A methionine sits beside a phenylalanine on one helix of the target, forming a greasy patch ringed by acidic side chains. The target is a response regulatory domain-containing protein from Pseudomonadota, possibly just one domain of it.

Target sequence: MLKQAKILLVEDEAPKREHIERLLRELRCSVEIMAARSVNSALDALENATPDLMLLDMSLPTFDAGDRENGGRPQGFGGAEILRFMRMAEISCPVVIITGYEGFAHEGGTTVDLEQLRQEWMLEFEGTLGSVLHYNSTYDEWKTTLSATLLELGLLDN

Starting minibinder, 80 residues: QSEDEAAELLAERADEYLDELESKSESYDEALELFEELFRRMFEFARDNGFSPSAYRRLRRAFRKLFKRALELDDERAQQ

Here is the predicted structure of the unmutated complex.
Amino acid sequence: MLKQAKILLVEDEAPKREHIERLLRELRCSVEIMAARSVNSALDALENATPDLMLLDMSLPTFDAGDRENGGRPQGFGGAEILRFMRMAEISCPVVIITGYEGFAHEGGTTVDLEQLRQEWMLEFEGTLGSVLHYNSTYDEWKTTLSATLLELGLLDN
Amino acid sequence: QSEDEAAELLAERADEYLDELESKSESYDEALELFEELFRRMFEFARDNGFSPSAYRRLRRAFRKLFKRALELDDERAQQ
Repeated sequence: MLKQAKILLVEDEAPKREHIERLLRELRCSVEIMAARSVNSALDALENATPDLMLLDMSLPTFDAGDRENGGRPQGFGGAEILRFMRMAEISCPVVIITGYEGFAHEGGTTVDLEQLRQEWMLEFEGTLGSVLHYNSTYDEWKTTLSATLLELGLLDN
Repeated sequence: QSEDEAAELLAERADEYLDELESKSESYDEALELFEELFRRMFEFARDNGFSPSAYRRLRRAFRKLFKRALELDDERAQQ
């Protein structure tokens, strides 16, 4: 095993990031895991190396929290800026979005239609974006789907 | 060698545009549209001429600088 595969995990929420990292290690995913917590730090990571897979949260600050006070722009769909950059810079790397939408916090008139967003993102980023997973700390469906994706990409040990 | 020189020239042109962008006070959306067209043409040129991986990295670095600066400028304006 001369070359180790690399996964870039772009996620600013530490509990979610740790949860994903733990799953990767339990699956015997023999890869180097690189982390970025903002749009800007993810762009820096992509300059240094093209990962074999990017795991991307769409709700990201522009800057790492170390720039305190506000961390940059409000956290909307900052992950889309990373995907747009990759498309324009012709960076070929499979991407899986892992987004945590907590429906109870957005019910009623503020409900976000995640399936519509998924369809829009899959269309806009065709050729780069492989899938969109709905992270939930309580249910494990996203783990099963991520495991299948890693297997398809040849990133799991046998 | 000559493809590396071409990539450097293109990257320098992108850097010059960054300086102009900062002085023009354009909106983020306008700046990004202009960047997209500029870099689409530069990357098409690089692809059509078979630039080496190192030349591609130089071009991407220039684009990354511009993209990050556009994001930063928009954020600064929103806070003023």

Nothing here is measured: every structure and every effect on binding comes from computation.

Target residues are labelled as such; all others belong to the binder. The binder's third helix lays Phe63 and Phe67 on the patch, target Phe85 and Met88, while its second helix adds Phe43. Around them, Arg47, Arg61, Arg64 and Lys68 form salt bridges. Each variant is compared with the parent sequence, the best design so far.

## Variant 1

F43K with F67Y gives a poorer predicted binder. Phe43 rests on target Met88, Ala89 and Glu90, and Phe67 on target Leu43, Glu81, Phe85 and Met88. Both replacements add polarity at a largely hydrophobic surface, but the variant cannot be placed reliably, and neither can be singled out.

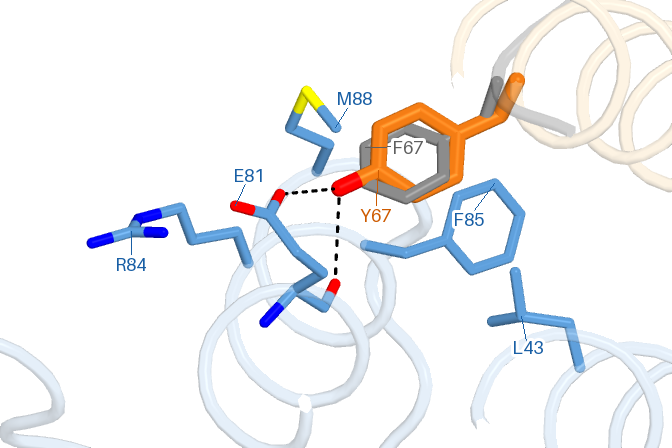
F67Y near target Leu43, Glu81, Phe85 and Met88, with the old side chain gray, the new one orange and target residues blue. Each close-up shows one of several predicted models, with close polar atoms joined by dashes; the description keeps to bonds found in a majority of the models.

## Variant 2

F67M and K68Y together rank worse. Methionine replaces a flat ring with a flexible chain, and tyrosine cannot keep Lys68's salt bridge to target Asp44. Either could matter, as the new pose is uncertain.

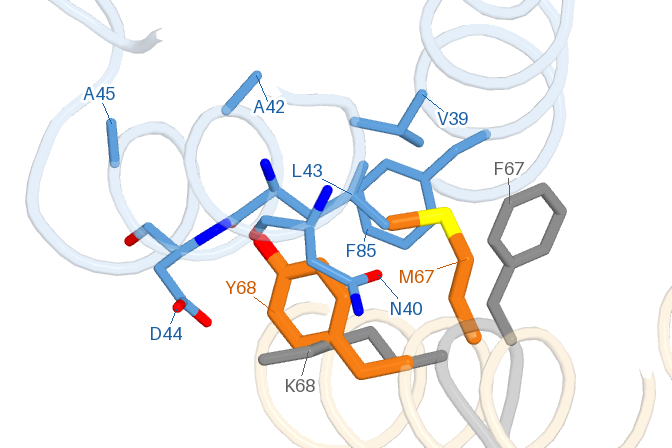
K68Y and F67M, laid onto the parent's pose, near target Asn40, Leu43, Asp44 and Phe85.

## Variant 3

With K68N and L71V, predicted affinity falls. Lys68 reaches target Asn40 and Asp44, and Leu71 leans on target Glu81. Shorter side chains may fall short of these partners, though no dependable pose confirms this.

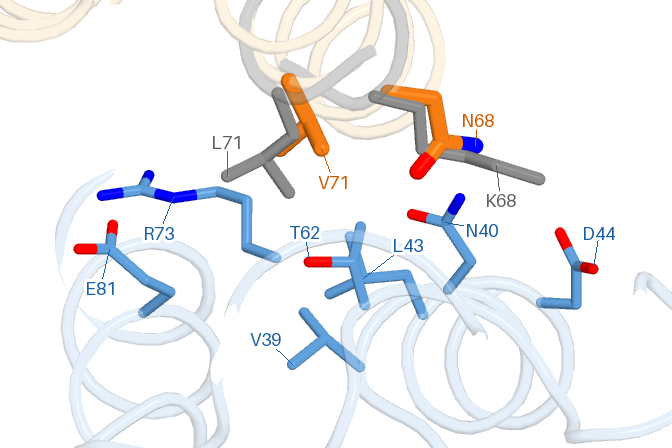
L71V and K68N, laid onto the parent's pose, near target Asn40, Asp44 and Glu81.

## Variant 4

R47L plus E72T is predicted to impair binding greatly. Leucine lacks the charge that pairs Arg47 with target Glu90, and threonine has less reach than Glu72, which lies against target Phe63. The binder's placement becomes unclear.

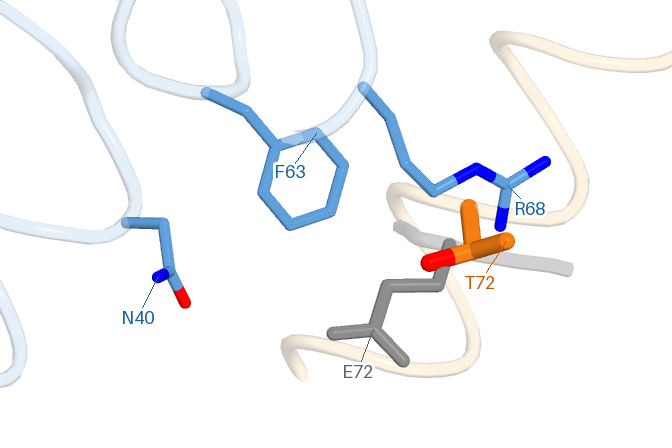
E72T near target Asn40, Phe63 and Arg68.

## Variant 5

Predicted binding is weaker with R47V and Y56N. Tyr56 only grazes target Glu90, so losing Arg47's salt bridge to that residue is the likelier cause, an inference made without a trustworthy pose.

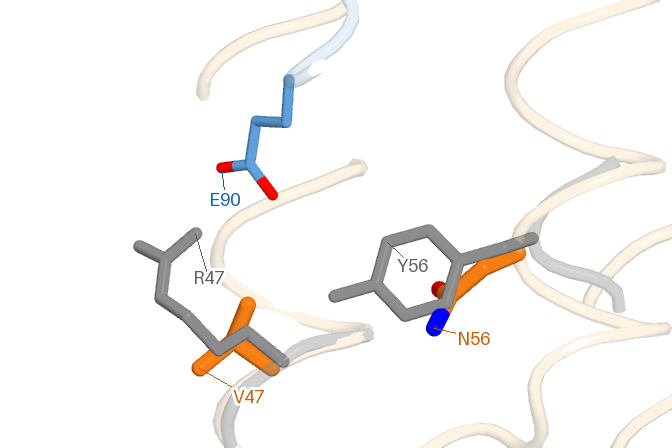
R47V and Y56N, laid onto the parent's pose, near target Glu90.

## Variant 6

Combining R47F with D75S ranks far worse and leaves the docking unresolved. In the parent, Asp75 hydrogen-bonds to the backbone of target Arg73. Every uncharged replacement for Arg47 has fared poorly, suggesting that its charge matters, although each came with another mutation.

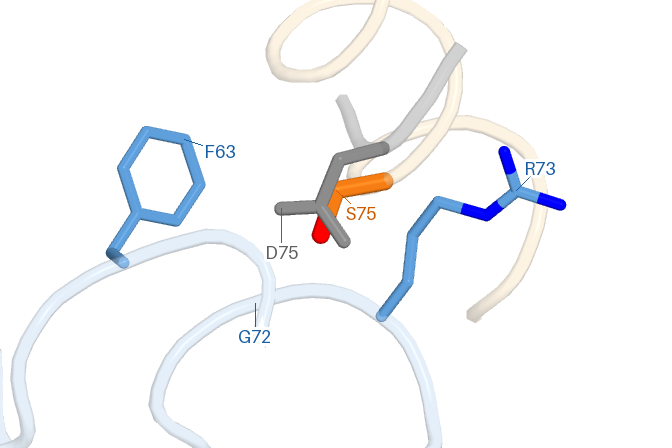
D75S, laid onto the parent's pose, near target Phe63, Gly72 and Arg73.

## Variant 7

L71I and E72D make a poorer predicted binder. Both preserve chemistry while changing shape: isoleucine branches earlier, and aspartate is shorter. Their fit against target Glu81 and Phe63, respectively, may suffer, but the model is too uncertain to say.

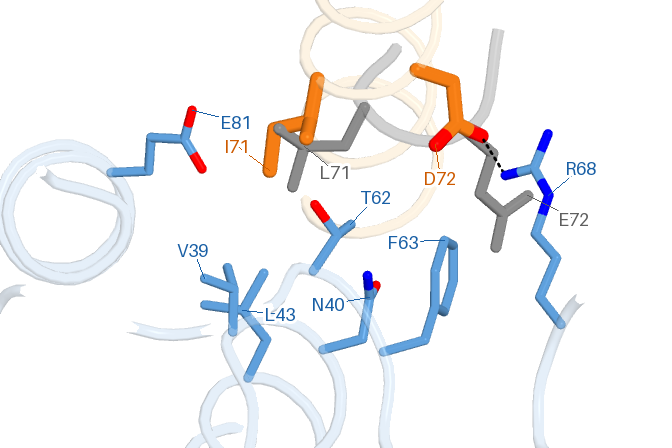
L71I and E72D near target Thr62, Phe63, Arg68 and Glu81.

## Variant 8

Predicted affinity rises with L32A and E36F. Leu32 only brushes target Glu81 and Met88, and alanine makes no lasting contact. Phe36 lies against target Met88 as Glu36 did, and an aromatic ring plausibly suits methionine better than a carboxylate does. The pair becomes part of the parent sequence.

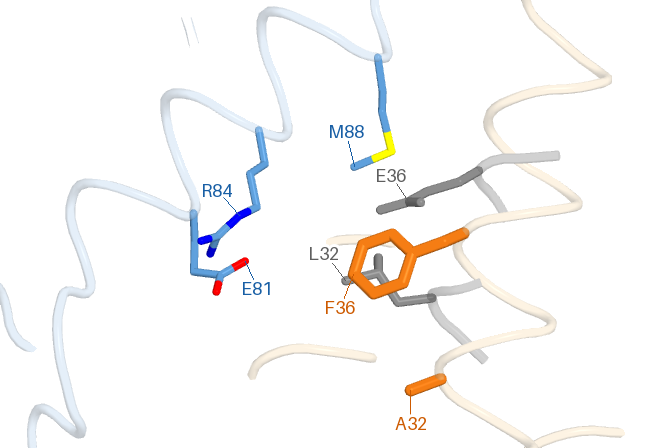
E36F and L32A near target Glu81, Arg84 and Met88.

## Variant 9

F36I with L71R ranks much worse. Isoleucine removes the ring beside target Met88, and arginine puts a long, charged chain where Leu71 meets target Glu81. A salt bridge might seem possible there, but no reliable complex emerges.

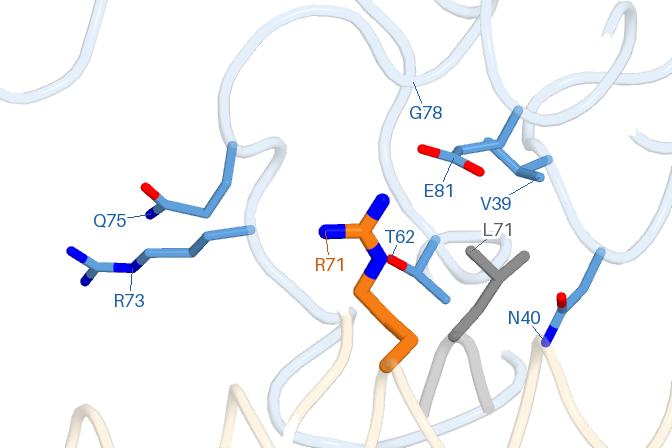
L71R, laid onto the parent's pose, near target Thr62, Arg73 and Glu81.

## Variant 10

F43L and D75Y are predicted to impair binding. Tyr75 gains contact with target Gly72, Arg73 and Gln75, whereas this parent's Asp75 only skims target Thr62. However, Leu43 hardly reaches target Met88 and Ala89, which Phe43 covered, and Arg60 loses its hydrogen bonds to the backbone of target Ala89 and Glu90. These losses apparently outweigh the gain.

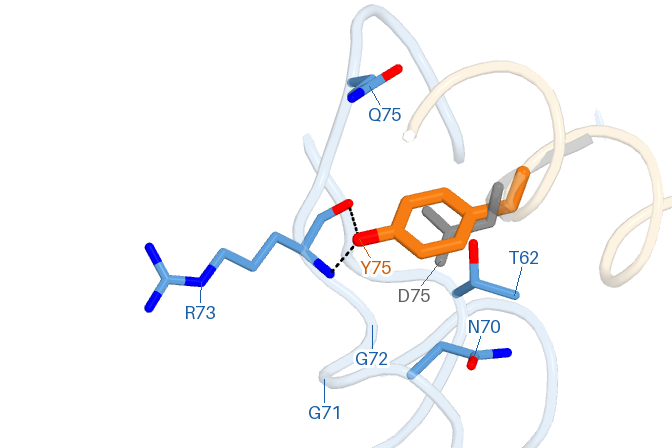
D75Y near target Thr62, Gly72, Arg73 and Gln75.

## Variant 11

Y56M with F67Y is a better predicted binder, and both are carried forward. Met56 gives up a marginal contact with target Glu90. Tyr67 leaves target Met88 but stays against target Leu43, Glu81 and Phe85, and now hydrogen-bonds to that glutamate's side chain and backbone. The hydroxyl probably helps, which hints that F43K was the liability in variant 1, though the parents differ.

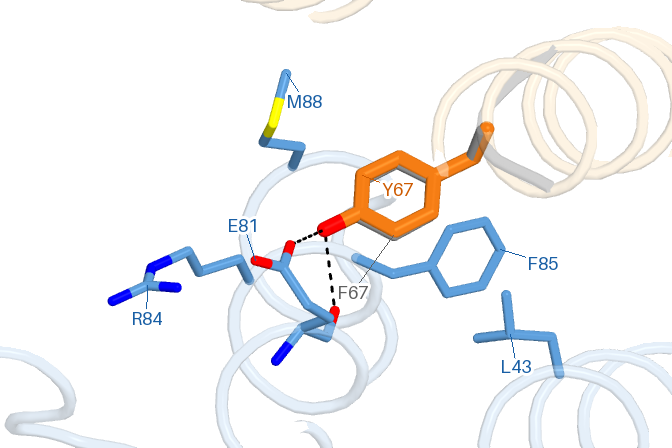
F67Y near target Leu43, Glu81, Phe85 and Met88.

## Variant 12

With D75G and E76D, predicted binding is far weaker. Asp75's hydrogen bond to the backbone of target Arg73 disappears, as does Glu76's faint contact with target Arg68, and Tyr67 no longer packs against target Glu81. Glycine may also loosen the end of the helix.

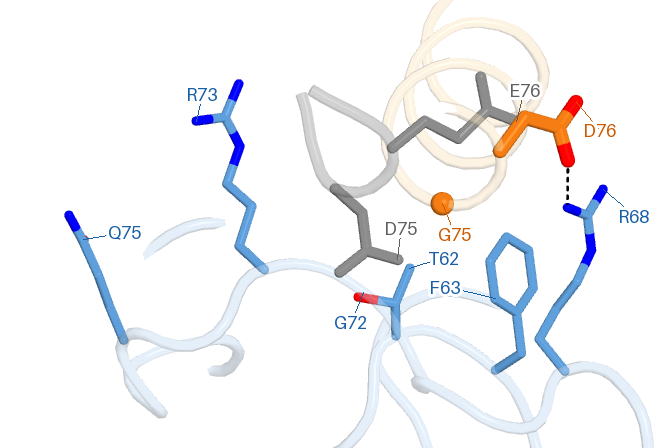
D75G and E76D near target Thr62, Arg68 and Arg73.

## Variant 13

Predicted affinity falls sharply with M56H and Y67E. The binder adopts a different pose, with His56 against target Phe85 and Ala89, and Glu67 meeting target Asn40 and Phe63. Losing the ring and placing an acid near target Glu81 could well have disfavored the original arrangement.

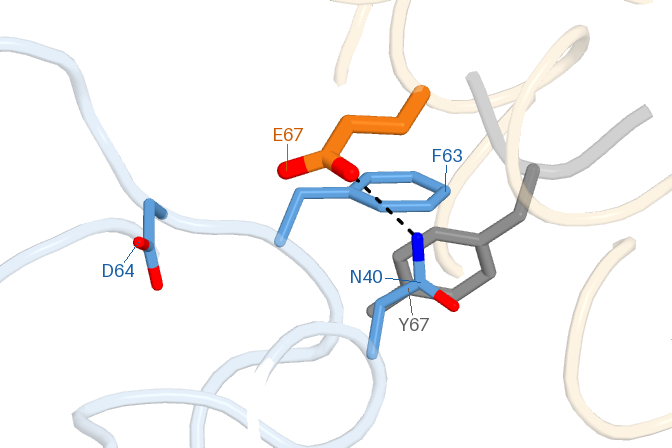
Y67E, with the old binder laid onto the new pose, near target Asn40, Phe63 and Asp64.

## Variant 14

F36D plus D75Y ranks far worse, with no credible pose. Phe36 touches target Met88 only lightly in this parent, but aspartate brings charge to that greasy neighborhood. Tyrosine replaces Asp75, which bonds to the backbone of target Arg73, yet it made such a bond itself in variant 10, so the cause is unclear.

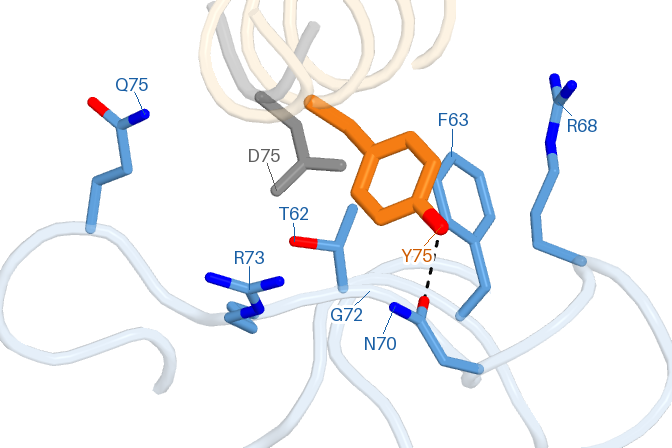
D75Y near target Thr62, Gly72, Arg73 and Gln75.

## Variant 15

K68V and E76Y give a much better predicted binder, the new parent sequence. Valine gives up Lys68's contact with target Leu43 and salt bridge to target Asp44, nestling against target Asn40 and Phe63. Arg64 gains a hydrogen bond to target Asn40 and still pairs with target Asp44, perhaps making the lysine dispensable.

Asp75 also meets target Gln75, while binder Phe63 leaves target Ala89 and Tyr67 leaves target Leu43. Tyr76 loses Glu76's light touch on target Arg68 and finds no stable partner, so contacts do not explain its share.

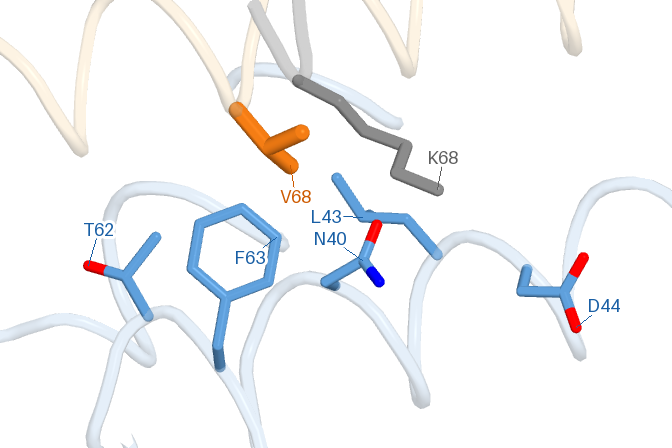
K68V near target Asn40, Leu43, Asp44 and Phe63.

## Variant 16

R57E with R64I is predicted to impair binding severely, and the pose becomes unreliable. Arg64 bridges target Asp44 and Glu47, bonds to target Asn40 and lies along target Leu43 and Phe85; isoleucine cannot supply the polar interactions. Arg57 only brushes target Glu47 and Asn48, but reversing its charge could add repulsion.

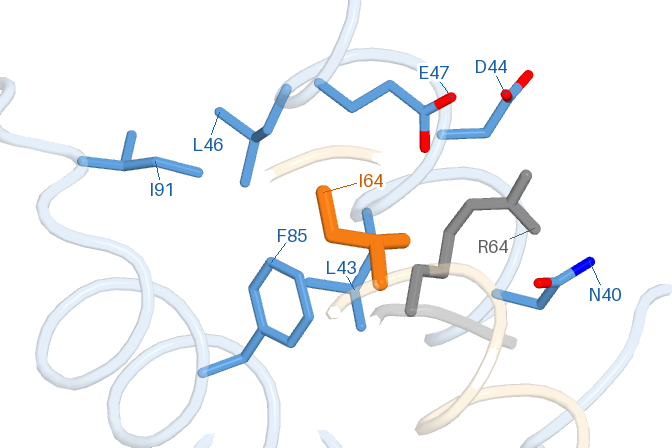
R64I, laid onto the parent's pose, near target Asn40, Asp44, Glu47 and Phe85.

## Variant 17

Predicted binding is much weaker with V68F and E72L. Phe68 keeps valine's partners and adds target Thr62, and packing grows around target Met88 and Ala89. Leu72 still touches target Phe63 but forfeits Glu72's salt bridge to target Arg68, while Asp75 loses target Thr62 and Gln75. Extra packing seems not to repay the polar losses.

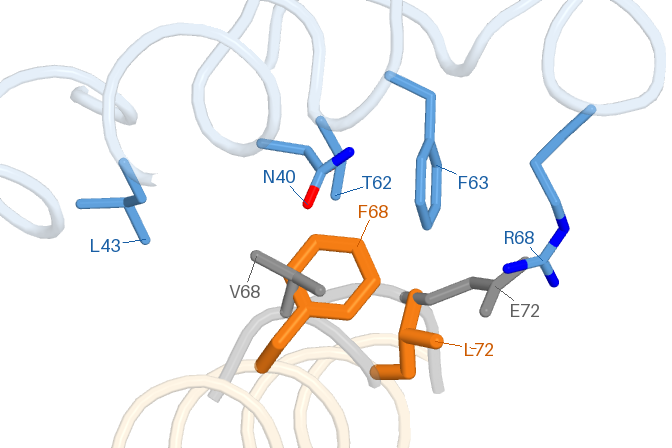
V68F and E72L near target Asn40, Thr62, Phe63 and Arg68.

## What the target wants

The best design is variant 15, carrying L32A, E36F, Y56M, F67Y, K68V and E76Y. It ranks far better than the start, and its interface is predicted with confidence.

Final sequence: QSEDEAAELLAERADEYLDELESKSESYDEAAELFFELFRRMFEFARDNGFSPSAMRRLRRAFRKLYVRALELDDYRAQQ

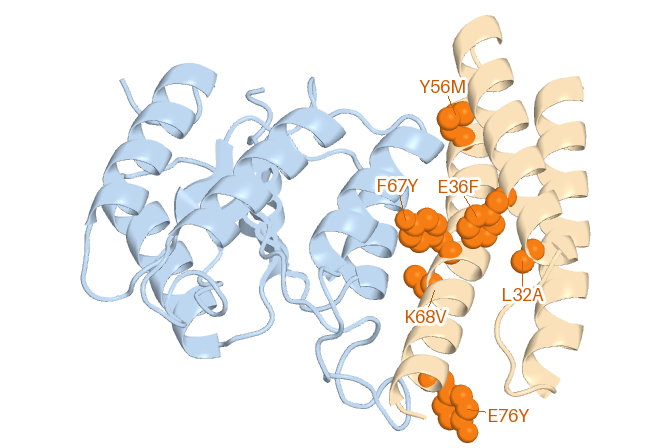
The final complex, with the target pale blue, the binder pale orange and side chains that differ from the start as orange spheres.

Because mutations came in pairs, each preference is an inference. The predictions favor aromatic rings over target Phe85, Met88 and Ala89, supplied by binder Phe43 and Phe63 with Phe36 nearby, and a tyrosine at 67 that also hydrogen-bonds to target Glu81.

Around this core they favor arginines: Arg47 for target Glu90, Arg60 for the backbone of target Ala89 and Glu90, Arg61 for target Glu47, and Arg64 for target Asp44 and Glu47. Toward the target's loops, they favor a compact valine at 68, leucine at 71, glutamate at 72 for target Arg68, and aspartate at 75 for target Thr62.

They disfavor placing charge at 36, 43 or 67, removing it from 47 or 64, putting a bulky ring at 68 or glycine at 75, and trading the polar contacts of 72 and 75 for hydrophobic bulk.